The binder covers a largely helical surface on a Fis family transcriptional regulator from Halomonas, where acidic side chains lie among alanines, a valine, a leucine and a tyrosine. All structures and outcomes here are computed predictions, untested by experiment.

Target sequence: MIAKKERGKMERRLTASLTHACEQAKPVLPGFSWLTHEADYQRFPESLVVTWVFDTHPNLANALKGDARQYIEDLTAEALAEAGLDVGDISRHLDFDSEEACQREHGGDWQRRLRTKPTRH

Starting nanobody: DVQLVESGGGLVQPGGSLRLSCVASGFQFIIYIMGWVRQAPGKGLEWVSEIWSRGRTLYADSVKGRFAISRDNAKNTLYLQMNRLKPEDTAVYYCARGEVRSGRIDYAGQGTQVTVSS

Modelled complex:
């Protein structure tokens, strides 16, 4: 459990490092649009999930395999390390989604869609 | 065809400096962790340093504070600045692609000789 004051510092560090990871990945990964993170600070860092969002299902599907998947794992792990977190299995902290799926299932409402996702895998 | 071409080795006196370079081609450099390993005469490979895509660096204890790894993703080039060189640093230095510390190396160059001697 992280103290209330330390939660703010951790959130700022995560936001900063993940923003930089996002900016690097945009020109590298076809169709990559943005990423976001969610955490329950009462179950931290186990609850931390970084969601990588792509424009279409085909681009998402290509990102899930081979060199693209490894790059996403490495870049996320690097961003977490910059924020002071060394997680064991990065794949447990990743999720993937698409604008296409959000449009179809939630009319493009990401706040609603992210709220309905499991917080931990 | 993945290529890693090292340069910058040579003979230097103890306390001197050298800068190694590795030019990469045939793959998308920015997405890979890169590193350096070395092999002293009659010895096995020793991990030296690695650098991650956004610049996170790791060093072997034997070189920490003396060596600095860096990368230029726009030029597909990996560097190793070696300062305060010691005779124990004498080795062939190899540029490697992959998580070098963990042994996940999928390509390595031909190497460049570094000799530290009076």
């Amino acid at each position: 459990m992280i103290a209330k004051k330390e939660r703010g510092k951790m959130e700022r560090r995560l936001t900063a490092s993940l923003t930089h990871a996002c900016e690097q990945a945009k020109p590298v990964l076809p169709g990559f649009s943005w990423l976001t993170h969610e955490a329950d600070y009462q179950r931290f860092p186990e609850s931390l999930v970084v969601t990588w969002v792509f424009d279409t299902h085909p681009n998402l599907a290509n990102a899930l395999k081979g060199d693209a998947r490894q790059y996403i794992e490495d870049l996320t792990a690097e961003a977490l390390a910059e924020a002071g977190l060394d997680v064991g299995d990065i794949s447990r902290h990743l999720d993937f989604d698409s604008e296409e799926a959000c449009q179809r299932e939630h009319g493009g409402d990401w706040q609603r869609r992210l709220r309905t996702k499991p917080t931990r895998h | 065809d993945v290529q890693l071409v090292e340069s910058g080795g040579g003979l230097v006196q103890p306390g001197g400096s050298l800068r190694l370079s590795c030019v990469a081609s045939g793959f998308q450099f920015i997405i890979y962790i890169m590193g350096w390993v070395r092999q002293a005469p009659g010895k096995g490979l020793e991990w030296v340093s690695e650098i991650w895509s956004r610049g996170r660096t790791l060093y072997a204890d034997s070189v920490k504070g003396r060596f600095a790894i860096s990368r230029d993703n726009a030029k597909n080039t990996l560097y190793l600045q070696m300062n305060r060189l010691k005779p124990e640093d004498t080795a062939v230095y190899y540029c490697a692609r992959g998580e070098v510390r963990s042994g996940r190396i999928d390509y390595a160059g031909q190497g460049t000789q570094v000799t530290v001697s009076s």

Numbering is sequential along each chain and follows no antibody scheme. Binder residues 30 to 33 meet the target's Gln24, Asp67, Tyr71 and Asp74, while the binder loop from 52 to 56 gathers around target Glu78. Binder Arg104 forms a salt bridge with target Asp74. Each variant makes one swap in the reference, the best design so far, and is compared with it.

## Trp52 to Asn

Q: What does swapping binder Trp52 to Asn do to target engagement?

A: Probably much weaker engagement, so the starting design remains the reference. Trp52 rests against target Asp74 and Glu78, whereas the Asn variant cannot be placed reliably on the target. A small amide presumably cannot replace the broad face of the indole ring.

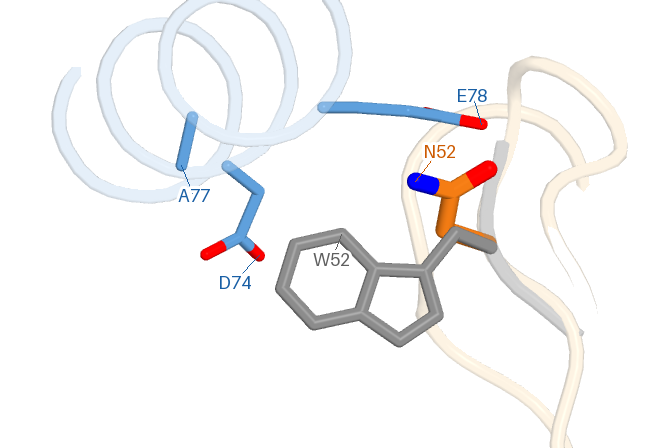
Trp52 to Asn, laid onto the reference pose, with the old side chain gray, the new one orange, and target Asp74, Ala77 and Glu78 blue. Only one of the repeated predictions is pictured each time, with dashes for its possible hydrogen bonds; a bond that most other predictions lack is treated as absent in the text.

## Ser53 to Tyr

Q: Does changing binder Ser53 to Tyr give the target a stronger partner?

A: No, a far weaker one is predicted, and Ser stays. Ser53 hydrogen bonds to target Gln24 and, through its backbone, to Glu78. With Tyr, no dependable arrangement of the complex emerges, perhaps because the ring needs more room than this position offers.

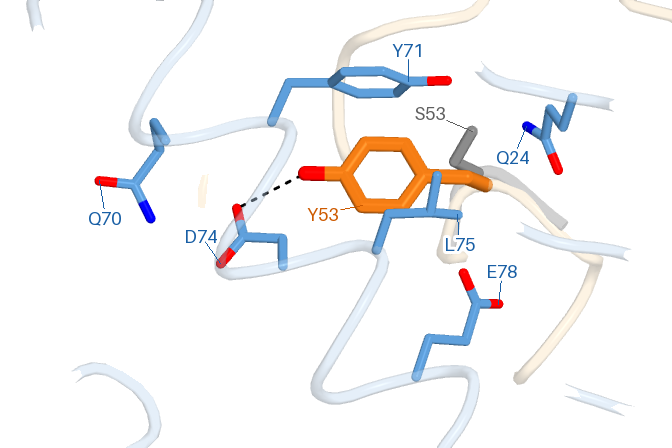
Ser53 to Tyr, with target Gln24, Tyr71, Asp74, Leu75 and Glu78.

## Tyr32 to Asn

Q: Is binder Tyr32 to Asn enhancing, neutral or detrimental for affinity?

A: Strongly detrimental in the prediction, so the swap is dropped. Tyr32 hydrogen bonds to target Asp67. Asn can also donate hydrogen bonds, but it leaves the binder's placement uncertain, which suggests that a short polar group is no substitute for the ring.

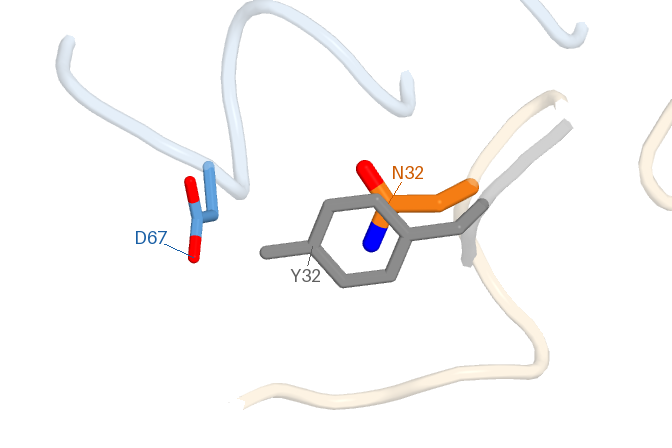
Tyr32 to Asn beside target Asp67.

## Arg54 to Met

Q: How should engagement respond when binder Arg54 goes to Met?

A: It is predicted to strengthen, and this variant becomes the reference. Arg54 lies against target His20, Gln24, Leu75 and Glu78, with a hydrogen bond to His20 and a salt bridge to Glu82. Met gives up both polar links, and binder Ser53 loses its hydrogen bond to target Gln24.

However, Met keeps the packing and the backbone bond to Glu78, and it adds target Ala21 and Ala79. A better fit to this nonpolar patch seems to outweigh the losses.

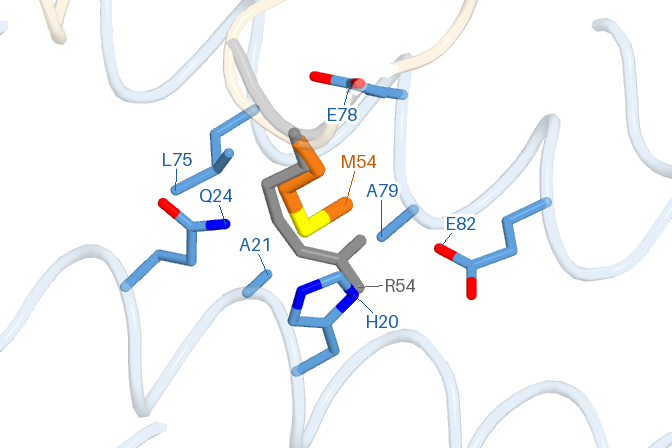
Arg54 to Met among target His20, Ala21, Gln24, Leu75, Glu78, Ala79 and Glu82.

## Met54 to Tyr

Q: Would the target find a stronger partner after binder Met54 to Tyr?

A: No, a much weaker one is expected, and Met is kept. Met54 nestles among target residues including Ala21, Leu75 and Ala79, while the Tyr variant has no trustworthy placement. A site that accepts flexible Arg and Met may be unable to house a rigid ring.

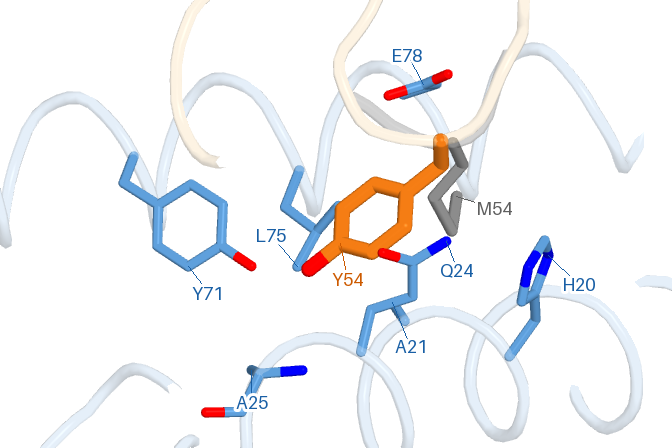
Met54 to Tyr, laid onto the reference pose, with target His20, Ala21, Gln24, Leu75 and Glu78.

## Trp52 to Tyr

Q: How would you classify binder Trp52 to Tyr: enhancing, neutral or detrimental?

A: Detrimental to modelled affinity, so Trp stays. Tyr still leans on target Glu78 but loses Asp74, and a new contact between binder Ile30 and target Val28 does not make up the difference. The smaller ring appears to do only part of the indole's job.

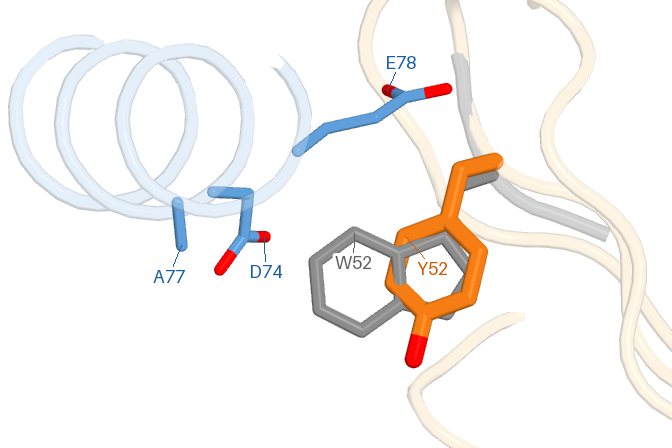
Trp52 to Tyr, with target Asp74, Ala77 and Glu78.

## Arg56 to Phe

Q: What consequence do you predict for engagement from binder Arg56 to Phe?

A: Probably far weaker engagement, and the reference stands. Arg56 lies along target Glu78 and Ala81, and its backbone hydrogen bonds to Glu78. The Phe variant yields no reliable complex to inspect, so we can only suspect that a stiff, bulky ring disturbs this loop.

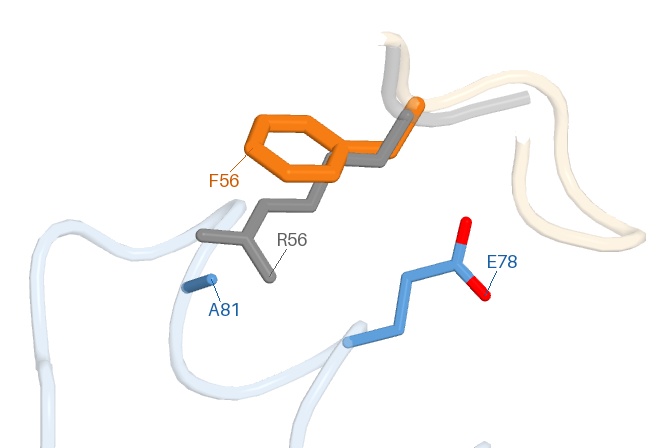
Arg56 to Phe, laid onto the reference pose, with target Glu78 and Ala81.

## Tyr32 to Phe

Q: Can you tell whether binder Tyr32 to Phe makes a stronger partner?

A: Yes, it is predicted to be stronger, and Phe32 is carried forward. Removing the hydroxyl trades the hydrogen bond to target Asp67 for packing against the same residue. The ring seems to be the useful part, and the bond may have gained little over bonding to water.

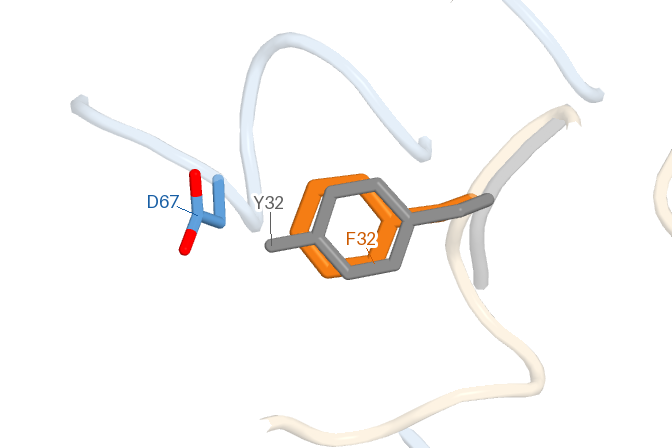
Tyr32 to Phe beside target Asp67.

## Ile31 to Tyr

Q: Does binder Ile31 to Tyr count as enhancing, neutral or detrimental?

A: About neutral for predicted affinity, so the reference keeps Ile. Ile31 touches only target Tyr71. Tyr also reaches target Val28, Asp67 and Ala68 and hydrogen bonds to the Val28 backbone, while the backbone of binder Ser53 gains a bond to target Gln24. The contacts do not explain why this brings no advantage.

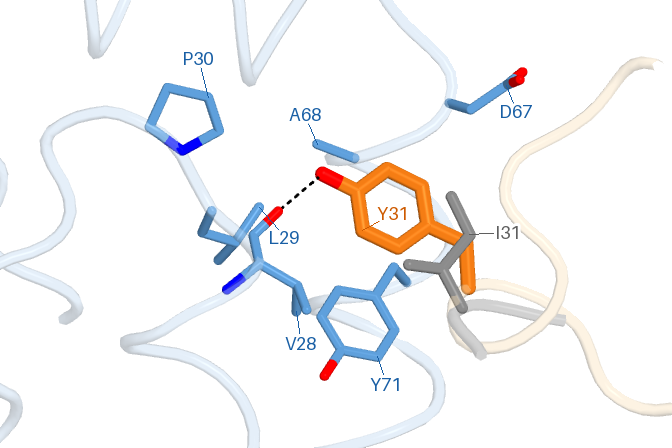
Ile31 to Tyr, with target Val28, Asp67, Ala68 and Tyr71.

## Trp52 to Arg

Q: What happens to engagement with binder Trp52 to Arg?

A: It is computed to weaken greatly, and Trp remains. Arg forms salt bridges with target Asp74 and Glu78, though it packs only against the latter. The backbones of binder Ser53, Met54 and Gly55 all lose their hydrogen bonds to Glu78, and Ser53 instead meets target Gln24, Tyr71 and Asp74. Pairing the charges apparently costs the loop its hold on the glutamate.

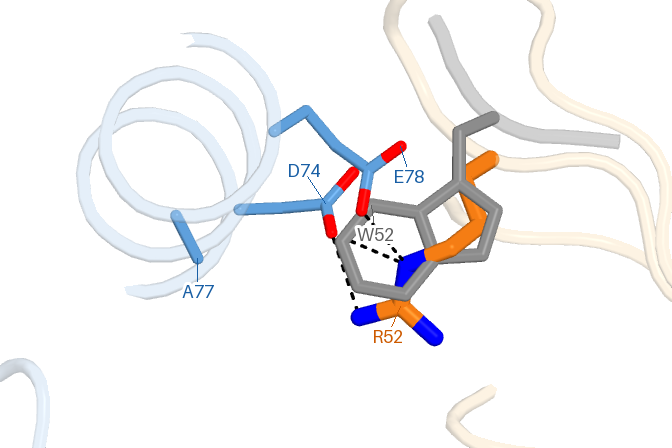
Trp52 to Arg, with target Asp74, Ala77 and Glu78.

## Trp52 to Lys

Q: Does binder Trp52 to Lys offer the target a stronger partner?

A: No, a far weaker one by prediction, so the reference is unchanged. Lys keeps contact with target Glu78 but not Asp74. Binder Arg56 gains a salt bridge to Glu78, yet the backbone bonds from binder residues 53 to 55 vanish again. This suggests that Trp helps hold loop and glutamate in register.

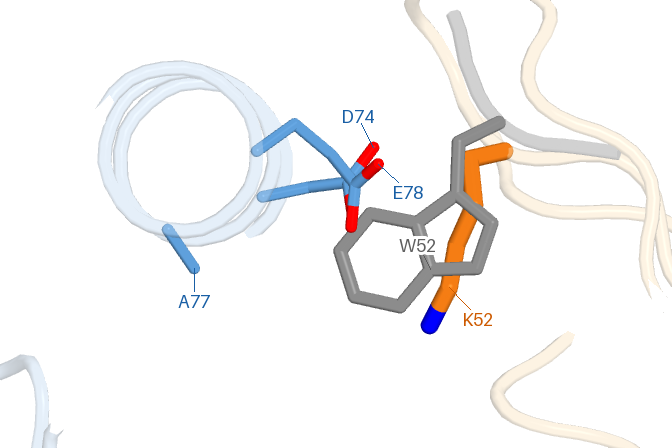
Trp52 to Lys, with target Asp74, Ala77 and Glu78.

## Phe32 to Ile

Q: Which describes binder Phe32 to Ile: enhancing, neutral or detrimental?

A: Detrimental to computed affinity, and Phe stays. Where Phe sits against target Asp67, Ile only grazes it. Binder Ile31 picks up target Val28, and binder Arg97 forms a salt bridge to Asp67, but these do not compensate. A short, branched side chain probably lacks the ring's reach.

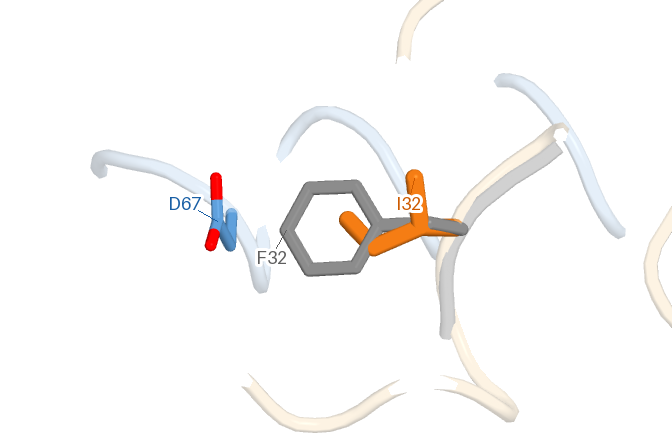
Phe32 to Ile beside target Asp67.

## Ile31 to Met

Q: What do you expect binder Ile31 to Met to do to engagement?

A: Stronger engagement is predicted, and Met31 joins the reference. Met keeps target Tyr71 and adds Val28 and Asp67, while the backbone of binder Ser53 bonds to target Gln24. Tyr at this position makes similar gains without benefit, so the difference may lie in how comfortably a flexible chain fits.

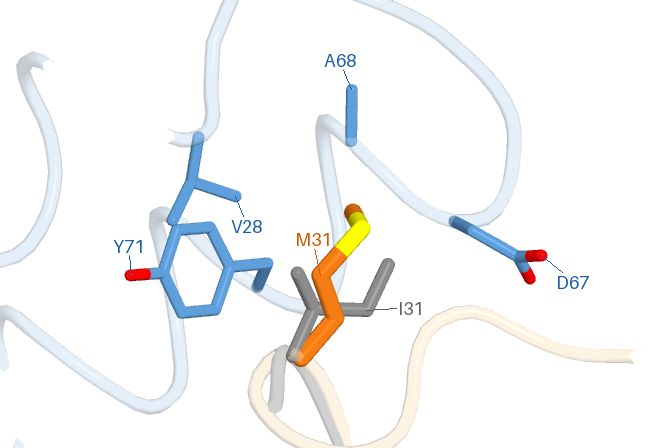
Ile31 to Met, with target Val28, Asp67, Ala68 and Tyr71.

## Phe32 to Met

Q: Is the binder a stronger partner after its Phe32 goes to Met?

A: No, it is modelled as weaker, so Phe is retained. Met loses the packing against target Asp67 and finds no lasting contact of its own, and binder Ile30 comes away from target Gln24. As with Ile, nonpolar character alone seems insufficient without a flat ring.

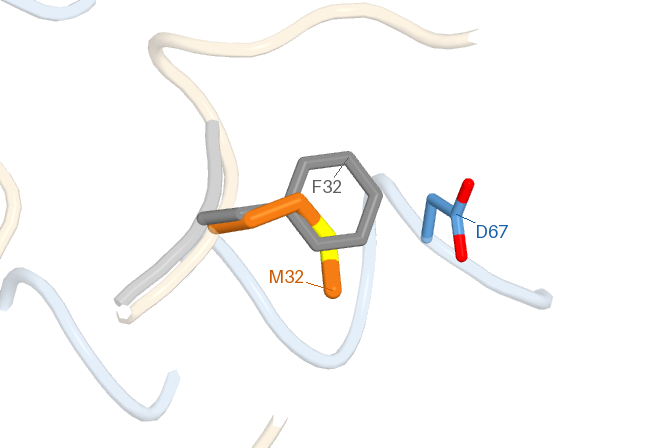
Phe32 to Met beside target Asp67.

## Arg56 to Leu

Q: Would you call binder Arg56 to Leu enhancing, neutral or detrimental?

A: Roughly neutral for expected affinity, and Arg stays. Leu loses target Ala81 but preserves both the packing and the backbone bond at Glu78. The positive charge therefore looks dispensable, and the trouble with Phe here is more likely its shape.

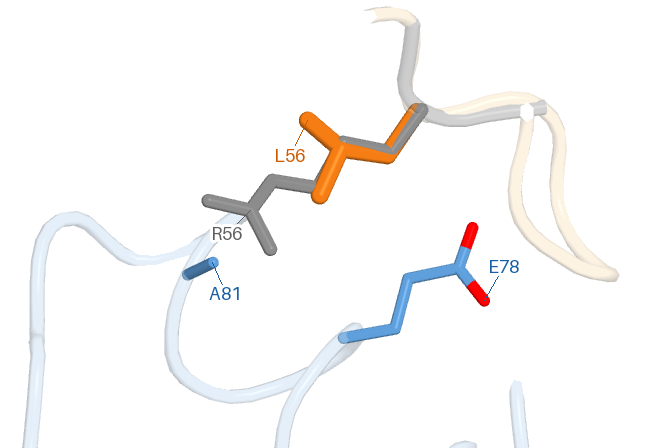
Arg56 to Leu, with target Glu78 and Ala81.

## Gly55 to Arg

Q: What follows for engagement from binder Gly55 to Arg?

A: Probably no real change, so the reference keeps Gly. The backbone bond to target Glu78 survives and the new side chain adds no contact, while binder Ser53 loses its backbone bond to target Gln24. This position seems to contribute mainly through its main chain.

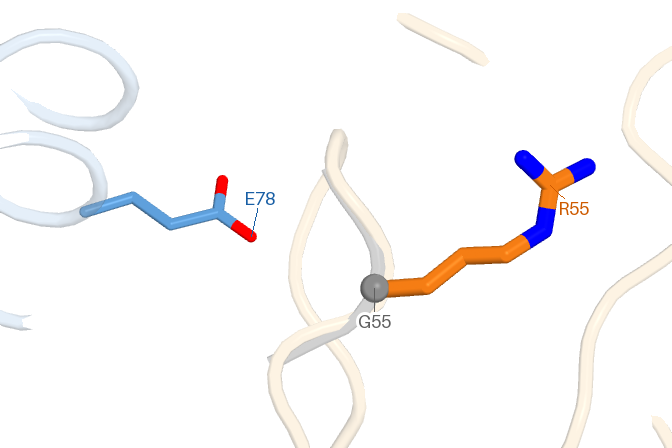
Gly55 to Arg beside target Glu78.

## What this target wants

The best design combines Arg54 to Met, Tyr32 to Phe and Ile31 to Met. It ranks far above the start, and its interface is predicted with confidence.

Final sequence: DVQLVESGGGLVQPGGSLRLSCVASGFQFIMFIMGWVRQAPGKGLEWVSEIWSMGRTLYADSVKGRFAISRDNAKNTLYLQMNRLKPEDTAVYYCARGEVRSGRIDYAGQGTQVTVSS

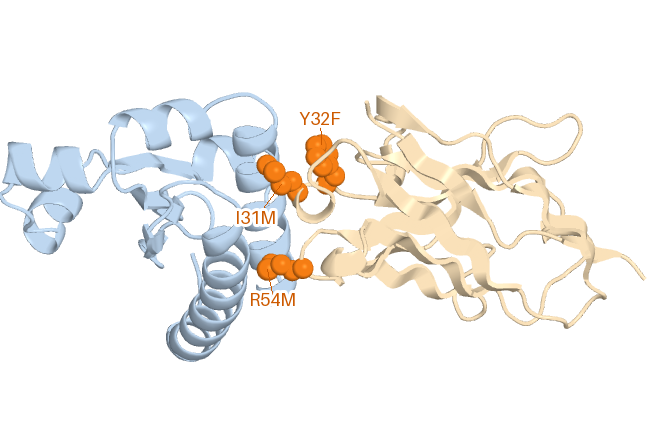
The whole final complex, with the target pale blue, the binder pale orange, and the changed side chains Met31, Phe32 and Met54 as orange spheres.

The predictions favor a binder whose backbone at positions 53 to 56 hydrogen bonds to target Glu78, with Trp52 lying across target Asp74 and Glu78. Within that binder loop, they prefer small Ser at 53 and flexible, nonpolar Met at 54, reaching target Ala21, Leu75 and Ala79. There is more freedom at 55, which tolerates Arg, and at 56, which tolerates Leu.

In the other binder loop, they favor Met at 31 against target Val28, Asp67 and Tyr71, and an aromatic ring at 32, preferably Phe, against Asp67. Binder Ile30 and Ile33 add packing on either side, though no variant tests them.

The swaps to avoid are Tyr at 53 or 54, Phe at 56, loss of the ring at 32, and every tested replacement of Trp52, including the positive residues that an acidic surface seems to invite. On this target, predicted binding appears to depend more on well-fitted packing and intact backbone bonds to Glu78 than on added salt bridges.